Designing a nanobody against a Solirubrobacter DNA protection protein

A tryptophan sits on a helix of the DNA starvation/stationary phase protection protein from Solirubrobacter, with leucines and charged side chains around it. This patch is the target site for a nanobody. Every structure and every change in binding described here comes from computation, not from measurement.

Target sequence: MSSRAPNSPLPDEACEEIGKQFQLTLVELIALSLAGKQLQWTCYGRDLVSVHGYLGRLVDEWRALQDVVAGRAAAIGMALDGSAAAVIELDDHRPLEPGFTEAGAAIERLCLQVWDVALRVRQRADRLAALDAVSHHALLGVQGTLEDQLWMLRGQLVD

Starting nanobody: QVQLVESGGGLVQAGDSLTLSCAASGRTDMTLYMGWFRQHPGKEREFVASINLLLDKTYYADSVKGRFTISRDDVKNMVYLQMNSLKPEDTAVYYCAAKQGHLGPETAERYDYWGQGTQVTVSS

Here is the predicted structure of the unmutated complex.
């Protein structure tokens, strides 16, 4: 809890703005976890065992980040919508085609999706910096995790 | 907050080669694509080539495939357009552009930052 709003809830406008940014972040993290699971089920090729395990860990991490974002939103009185309908409406993504995906292509596809989410989370964190330190900190944590994952995903694609 | 400066334009004869350079500075760590667009007199900007800086994948307009090559130098934050077998219809102002998001690498409206442009004139 930051010292910005001692002994009281945040102003309604701040809560609404934070809730809006967290809602967008939540649906993007859900979309990442759905893409990661689908690729985990259907990827094939070289290094399959290690890629399968890695995808599982990424999904677990994205699910944990969903809890961070939704938990902070709930703490300031904002109930986020995690339904499939919300993901379809709010996440600006290209859904995966049904079928099997070569393991390297799966990594490339996730690199691009993680990049877009990390970019947007960075921008959202900047918006929250003056509104609420605890909510800003939550998004910085999400940002840091996504940027670490991006580094690792890029490493899978180089010689 | 990315600044782009093109160089290397000029007047050449048909069949000649020319290399355009684009120097990028500022907050380039959030840039996913760098690309080249061109604008013929009285027409809208059209896509020429782009490179995904994360994946090193390249994309080309059909009209330049096999003749133009986009490349980069990460150390110098430079992107190059090697233009071979130039034709009079390649005459245009060439713009370097940079884009943060991954959707629409061939779509000018999706590019966030633009250079001032450099004139390429190919005489017959």
């Amino acid at each position: 809890m930051s010292s910005r709003a001692p002994n009281s809830p945040l102003p309604d406008e701040a809560c609404e703005e934070i809730g809006k940014q967290f809602q967008l972040t939540l649906v993007e993290l859900i979309a990442l976890s759905l893409a990661g699971k689908q690729l985990q089920w259907t990827c094939y090729g070289r290094d399959l065992v290690s890629v399968h395990g890695y995808l599982g860990r990424l999904v677990d991490e994205w699910r944990a980040l969903q809890d961070v974002v939704a938990g902070r939103a709930a703490a300031i009185g904002m109930a986020l919508d995690g339904s499939a309908a919300a993901v379809i409406e709010l996440d600006d993504h290209r859904p995966l085609e049904p079928g099997f995906t070569e393991a390297g292509a799966a990594i490339e596809r996730l690199c691009l999706q993680v990049w877009d989410v990390a970019l947007r989370v960075r921008q959202r964190a900047d918006r929250l910096a003056a509104l609420d330190a605890v909510s800003h900190h939550a998004l910085l944590g999400v940002q840091g995790t996504l940027e670490d994952q991006l580094w690792m995903l890029r490493g899978q694609l180089v010689d | 907050q990315v600044q782009l400066v093109e160089s290397g334009g000029g007047l050449v004869q048909a069949g000649d080669s020319l290399t355009l350079s684009c120097a990028a500075s500022g907050r380039t760590d959030m840039t996913l694509y760098m690309g080249w667009f061109r604008q013929h007199p009285g027409k809208e900007r059209e896509f020429v080539a782009s490179i995904n800086l994360l994946l090193d994948k390249t994309y080309y307009a059909d009209s330049v495939k096999g003749r133009f090559t986009i490349s980069r130098d990460d150390v110098k934050n430079m992107v190059y357009l090697q233009m071979n077998s130039l034709k009079p219809e390649d005459t245009a102002v060439y713009y370097c552009a940079a884009k943060q998001g991954h959707l629409g690498p061939e779509t000018a409206e999706r590019y966030d930052y633009w250079g001032q442009g450099t004139q390429v004139t190919v005489s017959s």

Residues are numbered sequentially along each chain, not by an antibody scheme. In the starting model, the binder's CDR1 loop rests Leu32 on target Trp115 and Met30 on target Leu119 and Arg122, while its Asp29 forms a salt bridge with that arginine. In CDR2, Leu54 lies against target Cys111 and Arg154, Leu55 meets target Glu108 and Leu112, and Lys57 pairs with Glu108. In CDR3, Gln100 and His102 hydrogen-bond through their backbones to target Trp115 and Asp116, respectively. Each variant is compared with the baseline, the best design so far.

What happens in CDR2 with glutamate in place of Leu54 and tyrosine in place of Lys57?

Prediction: The variant scores far below the baseline. It gives up both the leucine against target Cys111 and Arg154 and the charge that pairs with target Glu108. No reliable pose emerges, so the new contacts are unknown, and the blame cannot be divided between the substitutions.

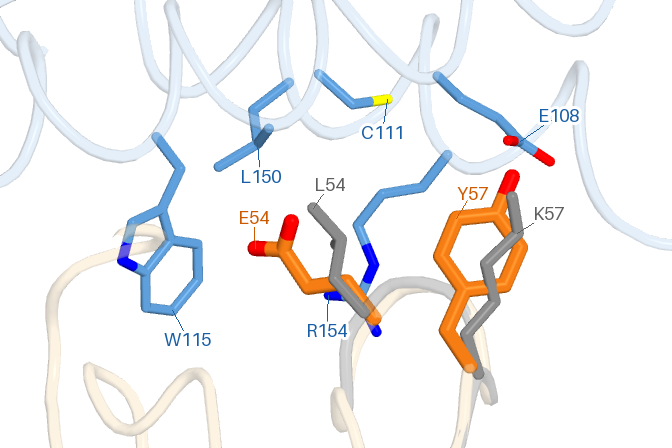
Glutamate and tyrosine in place of Leu54 and Lys57, overlaid on the earlier pose, with old side chains gray, new ones orange, and target residues including Glu108, Cys111 and Arg154 blue. Only one of the repeated predictions is pictured each time, with dashes for its possible hydrogen bonds; the description keeps to bonds found in a majority of the models.

What about valine in place of Thr31 in CDR1, together with glutamate in place of Leu103 in CDR3?

Prediction: The pair is predicted to improve binding, and both substitutions join the baseline. Binder position 31 only grazes target Trp115 before and after. Leu103 brushes target Asp92, whereas Glu103 has no lasting partner. These contacts do not explain the gain or single out either substitution.

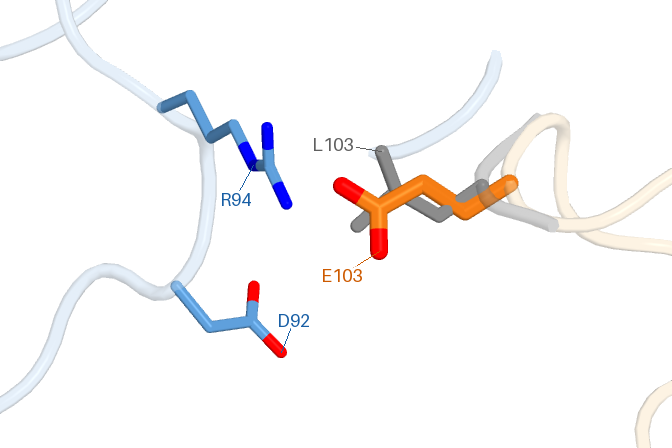
Glutamate in place of Leu103, with target Asp92 and Arg94.

Does isoleucine in place of Thr107, in CDR3, make a difference?

Prediction: The variant comes out about level, and the baseline stays. Neither side chain holds a contact with the target, and the loss of packing between binder Leu55 and target Glu108 has no evident cost.

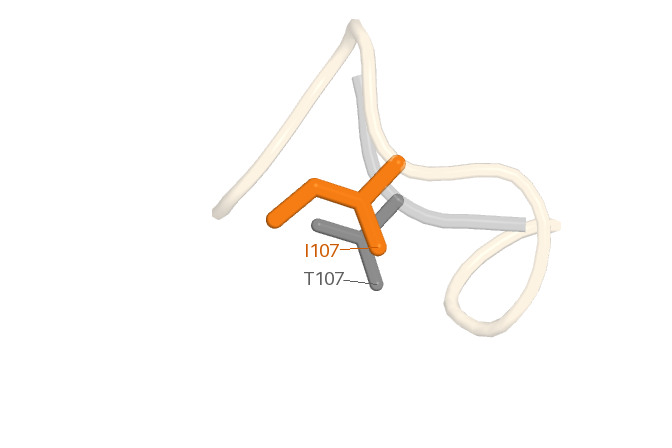
Isoleucine in place of Thr107, with no target residue near enough to draw.

How does asparagine in place of Leu32 fare in CDR1?

Prediction: It is computed to be strongly unfavorable. Leucine lies on target Trp115, while the asparagine variant cannot be placed with confidence. The two side chains are similar in size, which suggests that a polar amide is a poor substitute for hydrocarbon against the indole ring.

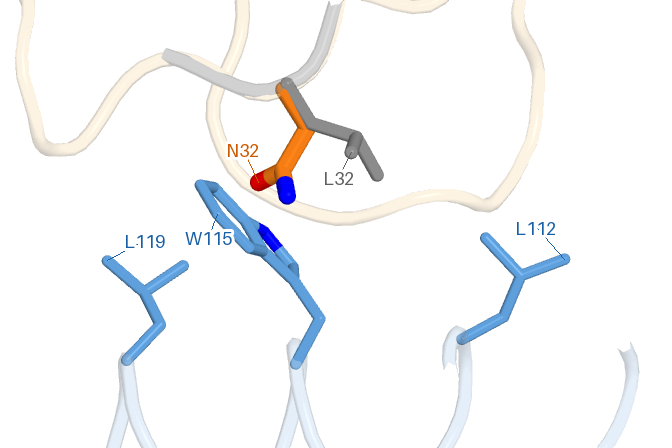
Asparagine in place of Leu32, overlaid on the earlier pose beside target Leu112, Trp115 and Leu119.

And glycine in place of Leu32?

Prediction: This variant comes out far behind, again without a dependable pose. Glycine has no side chain to cover target Trp115, and it may also loosen the loop.

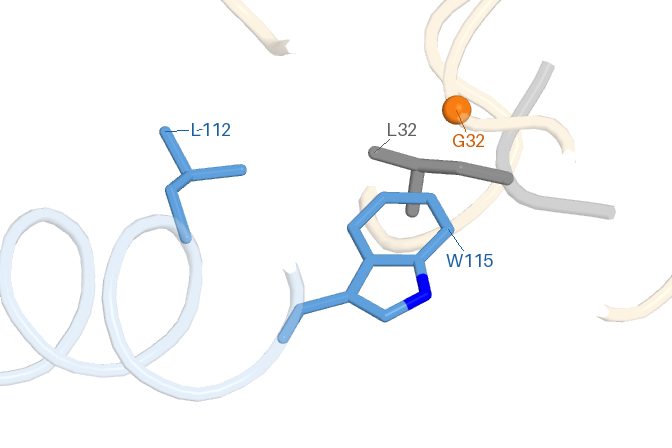
Glycine in place of Leu32, with target Leu112 and Trp115.

What follows from tryptophan in place of Asp29, also in CDR1?

Prediction: It is predicted to impair binding severely. Aspartate makes a salt bridge with target Arg122, which a neutral tryptophan cannot do. The lost charge or the added bulk could be responsible, but the variant's placement is too uncertain to tell.

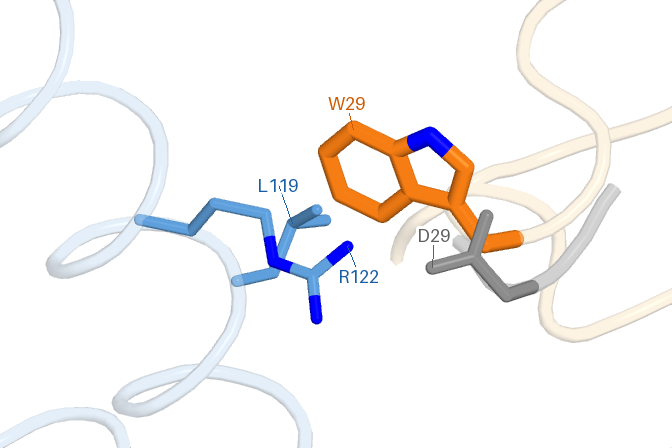
Tryptophan in place of Asp29, with target Leu119 and Arg122.

How does CDR2 respond to tyrosine in place of Leu54?

Prediction: The variant scores about the same as the baseline, so leucine stays. Tyrosine preserves the packing against target Cys111 and Arg154 and the backbone hydrogen bond to Arg154. It also reaches target Trp115 and hydrogen-bonds to the backbone of target Leu150, while binder Leu55 picks up target Leu157. A ring apparently fits here, but the additional contacts bring no computed advantage.

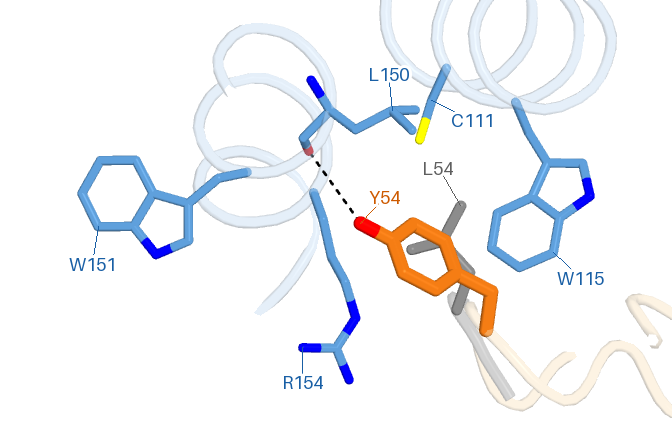
Tyrosine in place of Leu54, with target Cys111, Trp115, Leu150, Trp151 and Arg154.

What of valine in place of Leu54?

Prediction: It comes out behind. Valine touches target Trp115 and Arg154, but the contact with target Cys111 and the backbone hydrogen bond to Arg154 disappear. A shorter side chain that branches near the backbone probably cannot sit as leucine and tyrosine do.

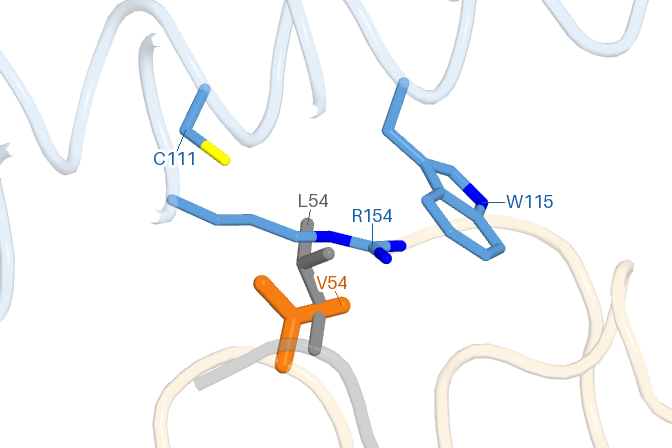
Valine in place of Leu54, with target Cys111, Trp115 and Arg154.

What does glutamate in place of Met30 do in CDR1?

Prediction: The substitution is computed to be favorable and enters the baseline. Methionine simply lies against target Leu119 and Arg122. Glutamate still meets the leucine and forms a salt bridge with the arginine, so its short carbon chain and acidic tip seem to suit this mixed surface. Elsewhere, binder Glu103 now rests against target Arg94 and hydrogen-bonds to its backbone, which may contribute.

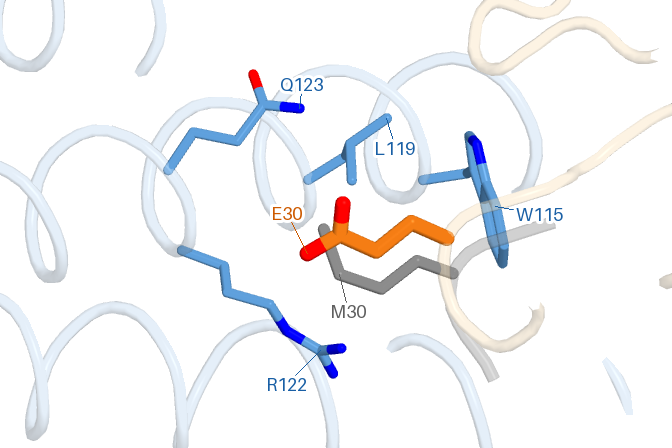
Glutamate in place of Met30, with target Trp115, Leu119, Arg122 and Gln123.

In CDR3, what is the effect of serine in place of His102?

Prediction: The variant scores above the baseline and replaces it. Histidine contacts target Leu112 and Asp116, hydrogen-bonding to the aspartate through both backbone and side chain. Serine keeps these bonds and the leucine contact but no longer presses against Asp116, so it may do the same job with less crowding. Binder Arg27 also gains a salt bridge with target Asp126.

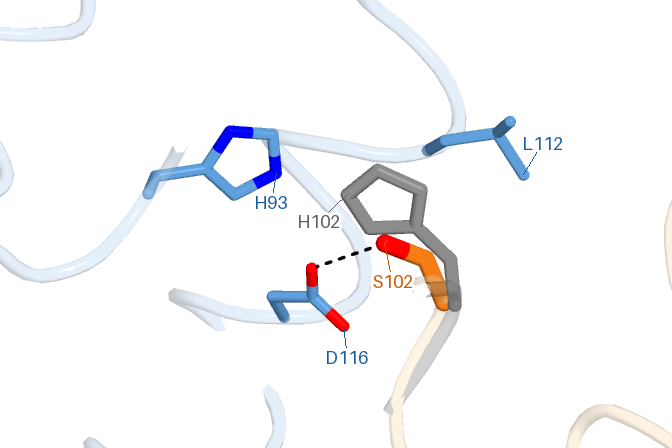
Serine in place of His102, with target His93, Leu112 and Asp116.

And isoleucine in place of Ser102?

Prediction: It is predicted to impair binding greatly. Isoleucine lies against target His93, Leu112 and Asp116 but makes no hydrogen bond to the aspartate. Covering a carboxylate without offering a donor is probably costly. Other losses include binder Gln100's hydrogen bond to target Trp115 and binder Arg27's bridge to target Asp126.

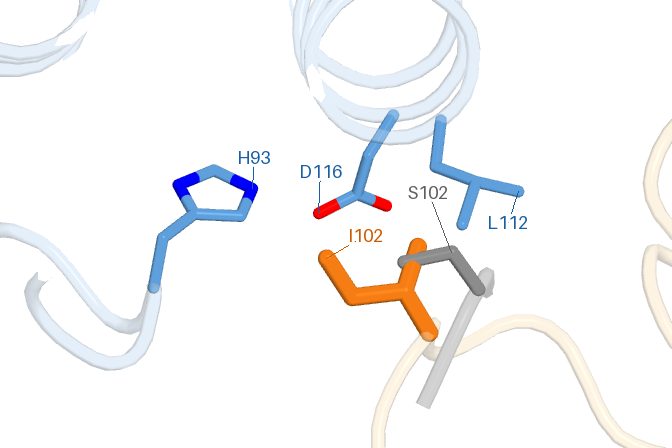
Isoleucine in place of Ser102, with target His93, Leu112 and Asp116.

Back in CDR1, how does serine in place of Leu32 compare?

Prediction: It scores far below the baseline. Serine still touches target Trp115, but it offers little nonpolar surface, a likely reason for the drop. The interface also shifts: binder Glu30 loses its packing against target Leu119 and Arg122, and new contacts, including a salt bridge from binder Arg110 to target Asp92, do not compensate.

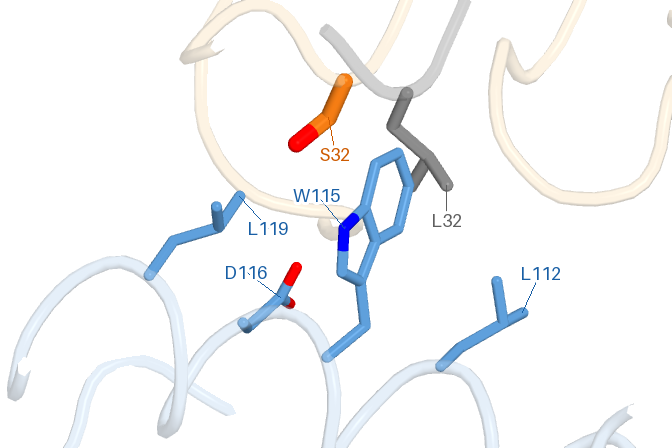
Serine in place of Leu32, with target Leu112, Trp115, Asp116 and Leu119.

What happens with valine in place of Leu32?

Prediction: The substitution is computed to be very unfavorable. Valine remains against target Trp115, while binder Arg27 loses its bridge to target Asp126. Nonpolar character alone is evidently insufficient. Taken with asparagine, glycine and serine, the result suggests that this position needs both the reach and the hydrophobicity of leucine.

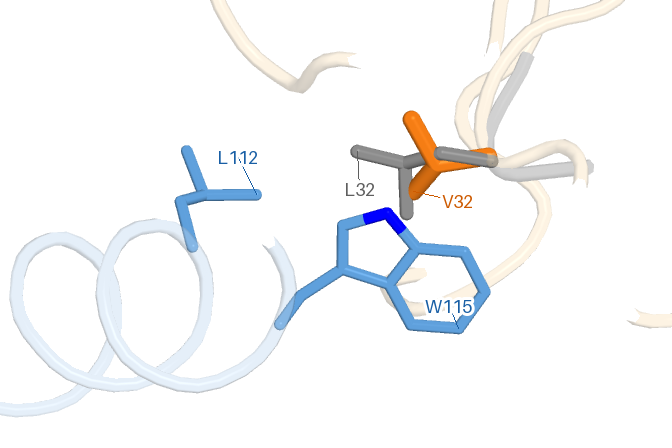
Valine in place of Leu32, with target Leu112 and Trp115.

One residue along, what does serine in place of Tyr33 do?

Prediction: It is computed to be roughly neutral and is not carried forward. Neither residue engages the target consistently, which may be why so large a change in size is tolerated. Binder Leu32 gains contact with target Leu112, and binder Glu103 with target His93, to no clear benefit.

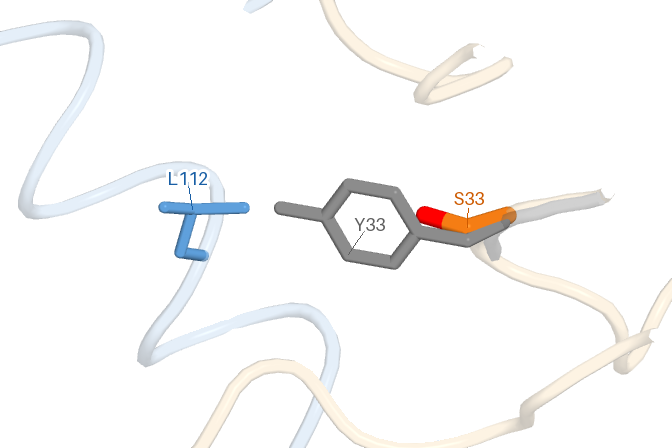
Serine in place of Tyr33, with target Leu112.

How does glutamate in place of Leu54 fare on its own?

Prediction: The variant comes out behind. In this baseline, leucine meets target Cys111 and Trp115, and its backbone hydrogen-bonds to target Arg154. Glutamate touches Trp115 and Arg154 and forms a salt bridge with the arginine, yet it gives up the cysteine contact and the backbone bond. Valine loses the same interactions and tyrosine keeps them, so they may matter more than the charge pair. The bridge from binder Arg27 to target Asp126 also goes.

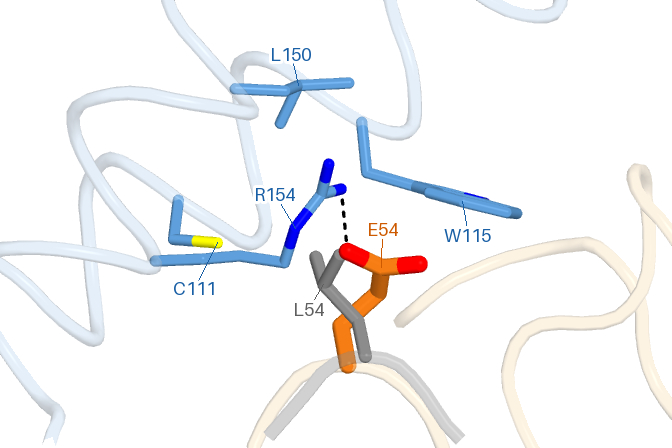
Glutamate in place of Leu54, with target Cys111, Trp115, Leu150 and Arg154.

What comes of phenylalanine in place of Glu30, combined with aspartate in place of Ser102?

Prediction: The combination scores far below the baseline. Phenylalanine lies on target Leu119 and Arg122 but forfeits the salt bridge. Aspartate still touches target Leu112, but it loses the hydrogen bonds to target Asp116 and sets a like charge beside it. Binder Glu103 also stops packing against target Arg94. Both substitutions are plausible liabilities, and their effects cannot be separated.

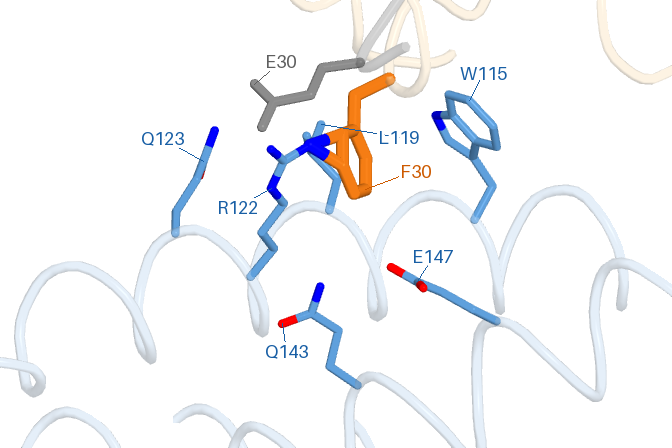
Phenylalanine in place of Glu30, with target residues including Trp115, Leu119, Arg122 and Gln123.

The best design overall carries glutamate in place of Met30, valine in place of Thr31, serine in place of His102 and glutamate in place of Leu103. It comes out far ahead of the starting nanobody in the prediction, and its interface is modelled with confidence.

Final nanobody: QVQLVESGGGLVQAGDSLTLSCAASGRTDEVLYMGWFRQHPGKEREFVASINLLLDKTYYADSVKGRFTISRDDVKNMVYLQMNSLKPEDTAVYYCAAKQGSEGPETAERYDYWGQGTQVTVSS

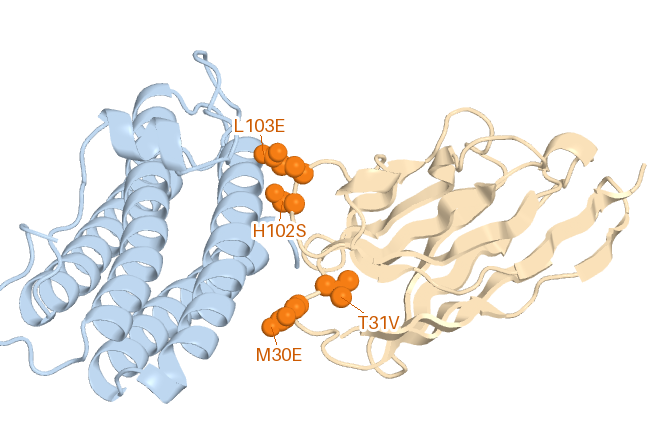
The whole final complex, with the target pale blue, the binder pale orange and the side chains that differ from the start as orange spheres.

What, then, does this target want from a binder? At the centre, the predictions favor binder Leu32 against target Trp115. At binder position 54, they favor leucine or tyrosine, each of which reaches target Cys111 and preserves the backbone hydrogen bond to target Arg154. Opposite target Arg122 they favor acids, the binder's Asp29 and Glu30, and opposite target Asp116 a small hydrogen-bond donor, binder Ser102. The binder's Leu55, Lys57 and Gln100 also sit in the modelled interface, though none is tested alone, and its Val31 and Glu103 are supported only as a pair.

On the binder, the predictions argue against smaller or polar residues at position 32, valine or glutamate at 54, tryptophan at 29, and isoleucine or probably an acid at 102. The substitutions tried at positions 33 and 107, which make no lasting contact with the target, change little.